# Reading a nanobody interface with a TonB C-terminal domain protein

The starting design was a 119-residue nanobody directed at a TonB C-terminal domain-containing protein from Bacteroidota. All structures and outcomes here are model predictions, and none was measured in an experiment.

Target: MKILFSVILIGLASLAFSQDTVKYINKEVLVDREPAYPAGEMALYSFIYQNLRFPDAAKKQTIDVEVSVSWEVLTDGSVGNVQFLRKAGYGIDEEIEKLIRSQKFLPCIQEGKIVKMTMMMNLPVQRRADTN

Starting nanobody: QVQLVESGGGLVQAGGSLRLSCAASGITSSINMMGWYRQAPGKERELVAGILLRRDITYYADSVKGRFTISRDNAKNTVYLQMNSLKPEDTAVYYCAALSVDGDYTQYWGQGTQVTVSS

Co-folded model of the target and the binder:
């Protein structure tokens, strides 16, 4: 165990273990870096909200939904396949996809290699219908 | 329309603590994010801490992690910034900001409160 220096040891700098963790951690299961937005998760929320423009079709609707969207982060940091598990409708989802695709992400690093990996976001979207 | 009023700034010795408050008023049911920015003389305004209210997702700049804590009082539409272990480098005007959906999402700013940390 100590000689092997499990992949997480630098981050934890720890610690006598019980035998339960001798360690079955396979390098292929461990990820050196999860895919991420460079300025952090809240910066992605802020970017999307500050740039989201509601389509005309959405303006007569009261919207209160949590959009669920996933996207591949490719090895160059660009966005691959985008999927919506829960949509807002009214053209809003397309605007969200455009904003995600406009951004670059830090790709996943697994066993020292840059690999494709999926990111996901649950994005609350609310808007009161316009009054005449 | 959202109005933001900050309070709690002041002069404090290095190593000390301050707690900033930001009370939101107006159409507050549409606020989805609140946060604290700071601007030191001659520097750009920077995000210090933020919170996405619907999910309680928080953010901290690297320079304040472990020392500052953002929190909220749901009943009062108020967010707080607890600032511990203050350093002279934390000296700045601190601004509350809110993102509110009134039409498109719009960012609102408070007037700012001065924090001065003396060595």
């Amino acid at each position: 165990m100590k000689i092997l220096f499990s992949v997480i040891l630098i981050g934890l700098a720890s610690l006598a273990f019980s035998q339960d963790t001798v360690k079955y951690i396979n390098k292929e299961v461990l990820v050196d870096r999860e895919p991420a937005y460079p300025a952090g998760e809240m910066a992605l929320y802020s970017f999307i909200y500050q740039n989201l423009r509601f389509p005309d079709a959405a303006k007569k609707q009261t919207i209160d939904v949590e959009v669920s969207v996933s996207w591949e982060v490719l090895t160059d940091g660009s966005v691959g396949n985008v999927q919506f598990l829960r949509k807002a409708g009214y053209g809003i989802d397309e605007e969200i996809e455009k904003l995600i695709r406009s951004q670059k992400f830090l790709p996943c690093i697994q066993e020292g290699k840059i690999v494709k990996m999926t990111m996901m976001m649950n994005l609350p979207v609310q808007r009161r219908a316009d009054t005449n | 329309q959202v109005q933001l009023v900050e309070s709690g700034g002041g002069l404090v010795q290095a190593g000390g603590s301050l707690r900033l408050s930001c009370a939101a008023s107006g159409i507050t049911s549409s606020i989805n994010m609140m946060g604290w920015y700071r601007q030191a003389p001659g520097k750009e305004r920077e995000l210090v801490a933020g919170i996405l209210l619907r999910r309680d997702i928080t953010y901290y700049a690297d320079s304040v992690k472990g020392r500052f804590t953002i929190s909220r009082d749901n009943a009062k539409n108020t967010v707080y910034l607890q600032m511990n272990s203050l350093k002279p480098e934390d000296t700045a005007v601190y601004y509350c900001a809110a993102l509110s959906v009134d039409g498109d999402y719009t960012q609102y700013w408070g007037q700012g409160t001065q924090v001065t940390v003396s060595s």

Numbering runs sequentially along each chain and follows no antibody scheme.

The nanobody's Asn32 and Met33 (CDR1) lay against a target helix at Tyr49. In CDR2, Arg54 and Arg55 formed salt bridges with Asp64 and Glu66 on a target strand. CDR3 reached the target's Gln50, Arg53, Phe54, Gln126 and Arg127. Each round was compared with the template, the best design up to that point.

## Round 1: Y105W

Y105W, in CDR3, brought a large predicted loss. Tyr105 had packed against the target's Tyr49, Leu52 and Phe54 and hydrogen-bonded to its Gln126 backbone. With tryptophan, the nanobody could not be placed reliably, perhaps because the larger ring did not fit there.

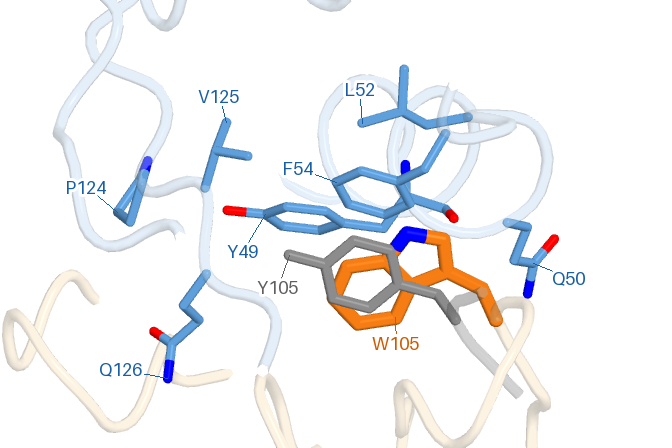
Y105W near target Tyr49, Leu52, Phe54 and Gln126, with the old side chain gray, the new one orange and target residues blue. Only one of the repeated predictions is pictured each time, with dashes for its possible hydrogen bonds; the text counts only contacts that most of the models share.

## Round 2: I57P, Y59R, Y105R

Together, I57P and Y59R in CDR2 and Y105R in CDR3 were predicted to be beneficial, and this variant became the template. Ile57 had rested on the target's Glu41 and Tyr45, and Tyr59 on its Met42, yet none of the three new residues held a consistent contact.

Instead, the nanobody shifted. Its Ser30 and Asn32 gained hydrogen bonds to the backbone of target Arg128 and Gln126, respectively, while its Arg54 and Gly103 lost theirs to Gln126 and Arg127. The benefit may have come from this repositioning, but no single substitution can be credited.

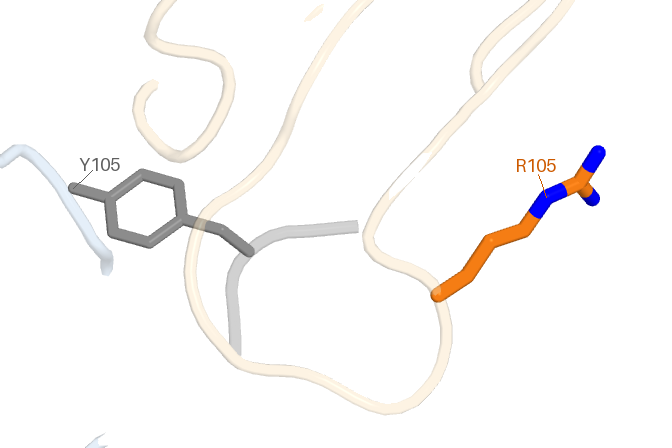
Y105R, with the old binder laid onto the new pose and no target residue near enough to draw.

## Round 3: V101K

Predicted affinity decreased sharply with V101K in CDR3. In the template, Val101 sat against the target's Tyr49, Leu52, Phe54 and Arg127, taking over much of the patch once covered by Tyr105. The variant had no dependable pose. A long, positive side chain probably suited neither the greasy surface nor the nearby arginine.

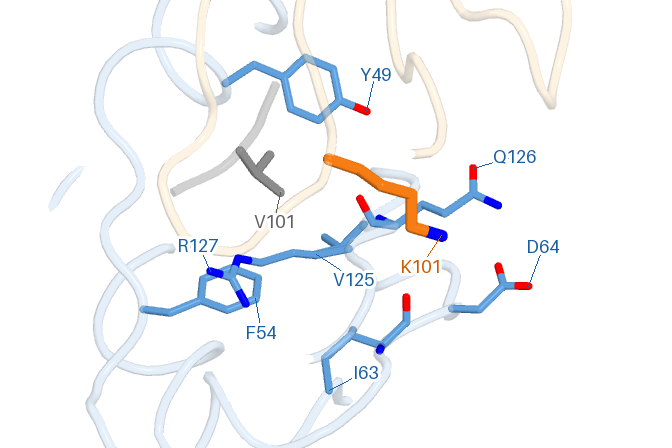
V101K laid onto the earlier pose, near target Tyr49, Phe54, Gln126 and Arg127.

## Round 4: M33L

The modelled interface deteriorated badly with M33L in CDR1. Met33 had stretched across the target's Met42, Tyr45, Ser46 and Tyr49, whereas leucine reached only Tyr49. The nanobody's Leu47 and Leu52 also lost packing, and a new salt bridge from its Arg59 to target Glu41 did not compensate. Methionine's flexible, unbranched chain may have followed the helix more closely.

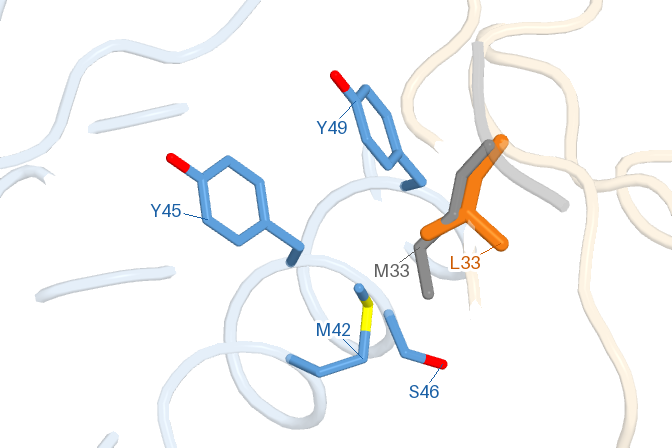
M33L beside target Met42, Tyr45, Ser46 and Tyr49.

## Round 5: N32L, M33T

The CDR1 pair N32L and M33T was predicted to be strongly deleterious, leaving the pose uncertain. Asn32 had packed on the target's Tyr49 and Gln126 and hydrogen-bonded to the Gln126 backbone, which a leucine side chain cannot do. Threonine was probably too short to replace Met33 along the helix. Either change could have been responsible.

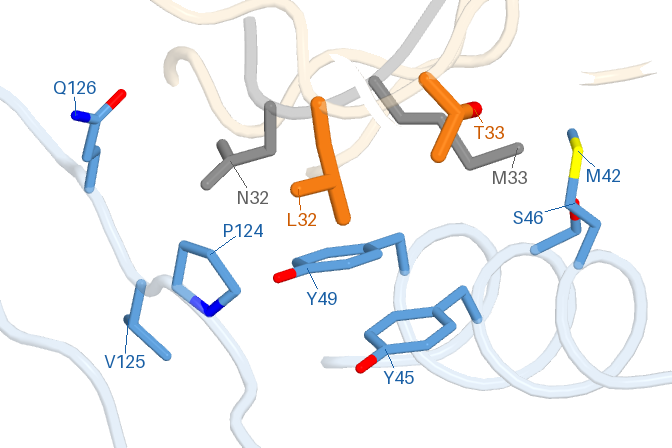
N32L and M33T with target Met42, Tyr45, Tyr49 and Gln126.

## Round 6: S30P, L99A, D102Y

A large predicted loss followed S30P in CDR1 with L99A and D102Y in CDR3. Ser30 had bonded to the target's Arg128 backbone, and Leu99 had covered its Ser46, Tyr49 and Gln50. Asp102 had formed a salt bridge with target Arg127 and a hydrogen bond to the Phe54 backbone. No reliable pose emerged, plausibly because a hydroxyl, a hydrophobic contact and a charge vanished at once.

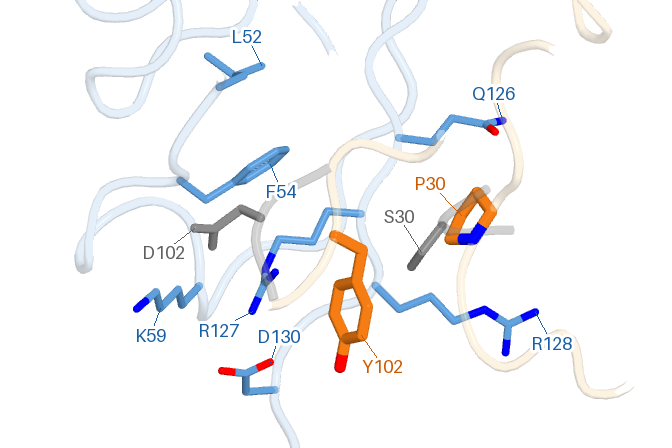
D102Y and S30P near target Phe54, Arg127 and Arg128.

## Round 7: S30L, I31F, G50K

With S30L and I31F in CDR1 and G50K in CDR2, predicted affinity fell steeply, and the complex could not be modelled with confidence. Of the original residues, only Ser30 had a firm contact, with the target's Arg128 backbone. Ile31 had no lasting partner, and Gly50 only grazed target Met42. All three replacements added bulk, so crowding was possible.

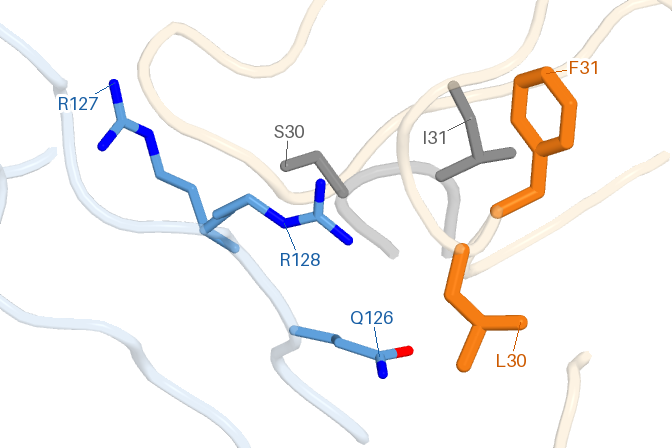
S30L and I31F laid onto the earlier pose, beside target Gln126, Arg127 and Arg128.

## Round 8: L52F

L52F, in CDR2, gave a predicted gain and was carried into the template. The nanobody's Leu52 had touched target Met42, Tyr45 and Pro124. Phenylalanine exchanged Met42 for Tyr49, a plausible partner for an aromatic ring.

Nanobody Ser29 also took over the Arg128 backbone bond from Ser30, and Arg59 formed a salt bridge with target Glu41, while Met33 lost its packing on Met42 and Tyr45. The ring's own contacts may therefore have been only part of the explanation.

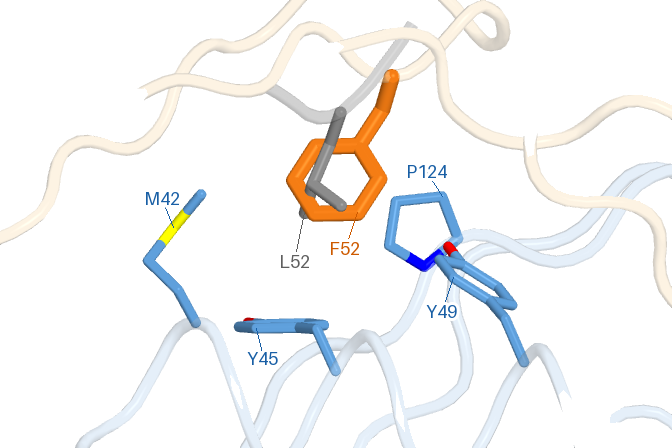
L52F among target Met42, Tyr45, Tyr49 and Pro124.

## Round 9: F52L, R59L

The modelled interface improved with F52L and R59L in CDR2, giving a new template. The restored Leu52 kept phenylalanine's target partners, Tyr45, Tyr49 and Pro124. Leu59 gave up the salt bridge but packed on the target's Glu41, Met42 and Tyr45, and nanobody Met33 regained Tyr45.

This design differed from the round 2 template only by R59L, so leucine was favored over arginine in that background. Covering the helix was apparently worth more than pairing charges.

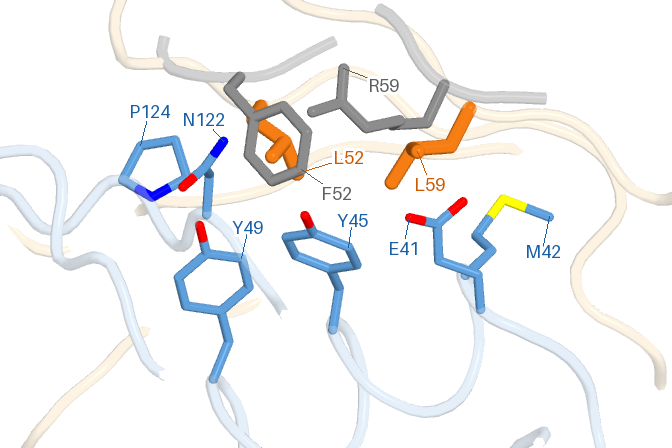
F52L and R59L against target Glu41, Met42, Tyr45, Tyr49 and Pro124.

## Round 10: N32F, M33F, V101P

Combining N32F and M33F in CDR1 with V101P in CDR3 was predicted to be highly deleterious. All three original residues had packed around target Tyr49, and the variant found no convincing pose. Two new rings may have crowded that tyrosine and cost Asn32's hydrogen bond, while proline may have distorted CDR3.

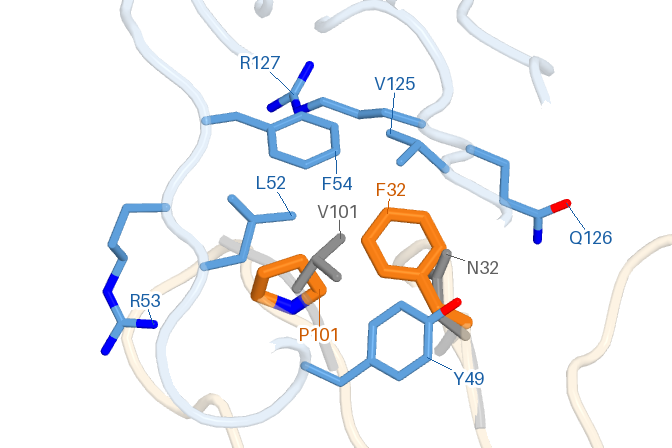
N32F and V101P near target Tyr49, Phe54, Gln126 and Arg127.

## Round 11: L53Y

L53Y, in CDR2, caused a large decrease in predicted affinity. Leu53 had only brushed target Gln126, whereas tyrosine hydrogen-bonded to Asp64 and packed on it and on Pro124, Val125 and Gln126. However, nanobody Ser29 lost its hold on Arg128, and Met33 lost Tyr45. The added local contacts may have come at the expense of CDR1's fit.

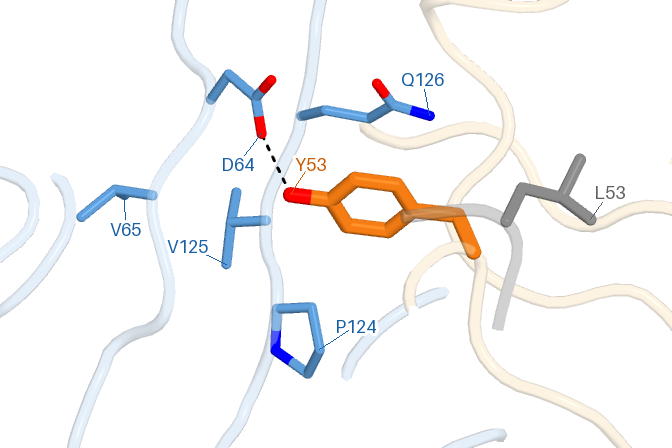
L53Y beside target Asp64, Pro124, Val125 and Gln126.

## Round 12: R54G, T106E

R54G in CDR2 and T106E in CDR3 produced a heavy predicted loss, with no trustworthy pose. The nanobody's Arg54 had engaged target Asp64 through both a salt bridge and a backbone hydrogen bond, and had packed on Val65 and Pro124. Thr106 had rested on target Gln50. Removing the arginine seemed the likelier cause, though it was not tested alone.

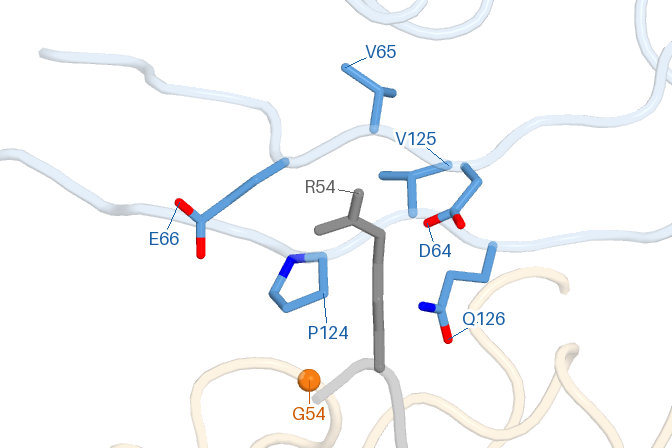
R54G near target Asp64, Val65 and Pro124.

## Round 13: L53G, L99F, V101I

The modelled interface deteriorated severely under L53G in CDR2 plus L99F and V101I in CDR3, and the pose became uncertain. Leu99 had packed on target Ser46 and Gln50, and Val101 on the patch around Tyr49. Both replacements were hydrophobic but larger, and may have overfilled these sites. Glycine in place of the marginally contacting Leu53 could also have loosened CDR2.

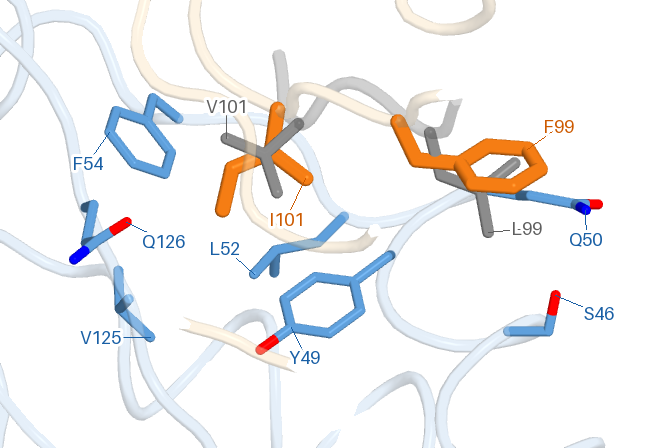
V101I and L99F near target Ser46, Tyr49, Gln50 and Phe54.

## Round 14: N32S

N32S, in CDR1, was predicted to be strongly deleterious, and the nanobody could no longer be positioned reliably. Serine is also polar, but it was probably too short to pack on target Tyr49 while reaching the Gln126 backbone, as asparagine had done.

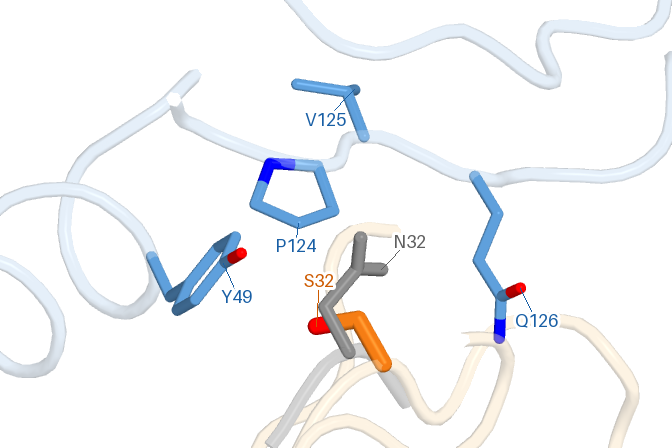
N32S laid onto the earlier pose, near target Tyr49 and Gln126.

## Round 15: L52F, L53A

Predicted affinity dropped markedly with L52F and L53A in CDR2. Phe52 kept leucine's target partners, and Ala53, like Leu53, hardly met Gln126. Although nanobody Arg54, Arg55 and Leu99 gained packing, Ser29 lost target Arg128 and Ile31 lost its backbone bond to Gln126. Since L52F had helped earlier, suspicion fell on L53A, but position 59 had changed in the meantime.

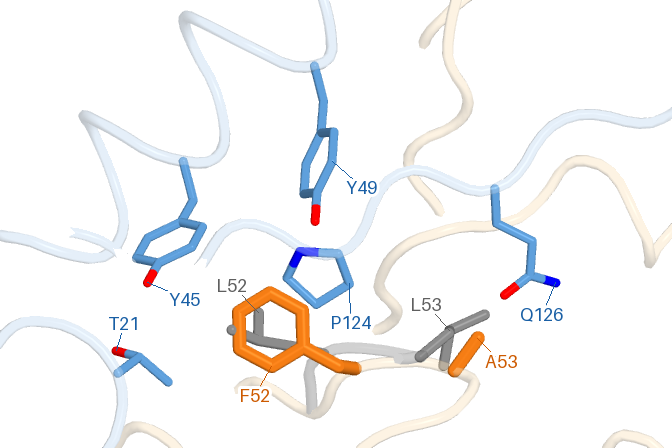
L52F and L53A near target Tyr45, Tyr49, Pro124 and Gln126, with the old binder laid onto the new pose.

## The resulting design

The round 9 template was the best overall. It carried I57P, Y59L and Y105R, had a confidently modelled interface and showed a large predicted gain over the start.

Final nanobody: QVQLVESGGGLVQAGGSLRLSCAASGITSSINMMGWYRQAPGKERELVAGILLRRDPTLYADSVKGRFTISRDNAKNTVYLQMNSLKPEDTAVYYCAALSVDGDRTQYWGQGTQVTVSS

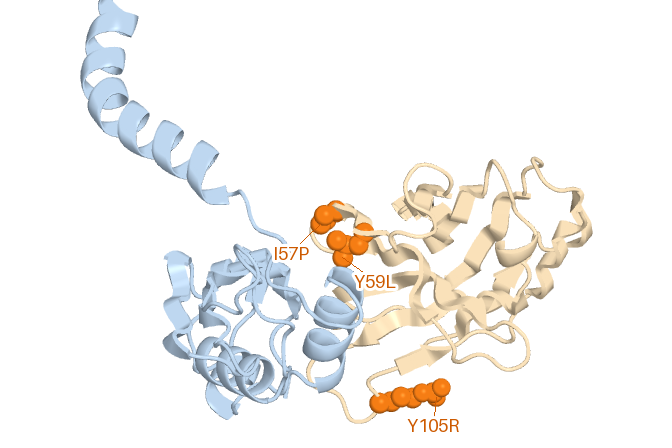
The final complex, with the target pale blue, the binder pale orange and side chains that differ from the start as orange spheres.

## What this target wants from a binder

The predictions favor hydrophobic cover along the target's Met42, Tyr45, Tyr49 and Phe54. On the nanobody, that means flexible methionine at 33, leucine at 59 and 99, leucine or, in one background, phenylalanine at 52, and compact valine at 101.

They also favor polar anchors around that cover: Asn32 and Ser29 to the target backbone at Gln126 and Arg128, Arg54 to target Asp64, and Asp102 to target Arg127. The evidence is clearest for Asn32, Met33 and Val101, each of which was changed alone.

The predictions argue against a positive charge at 101, a shorter side chain at 32 or 33, and tryptophan at 105 in the starting pose. They also caution against replacing Leu53: it made little contact itself, but every variant that changed it fared much worse.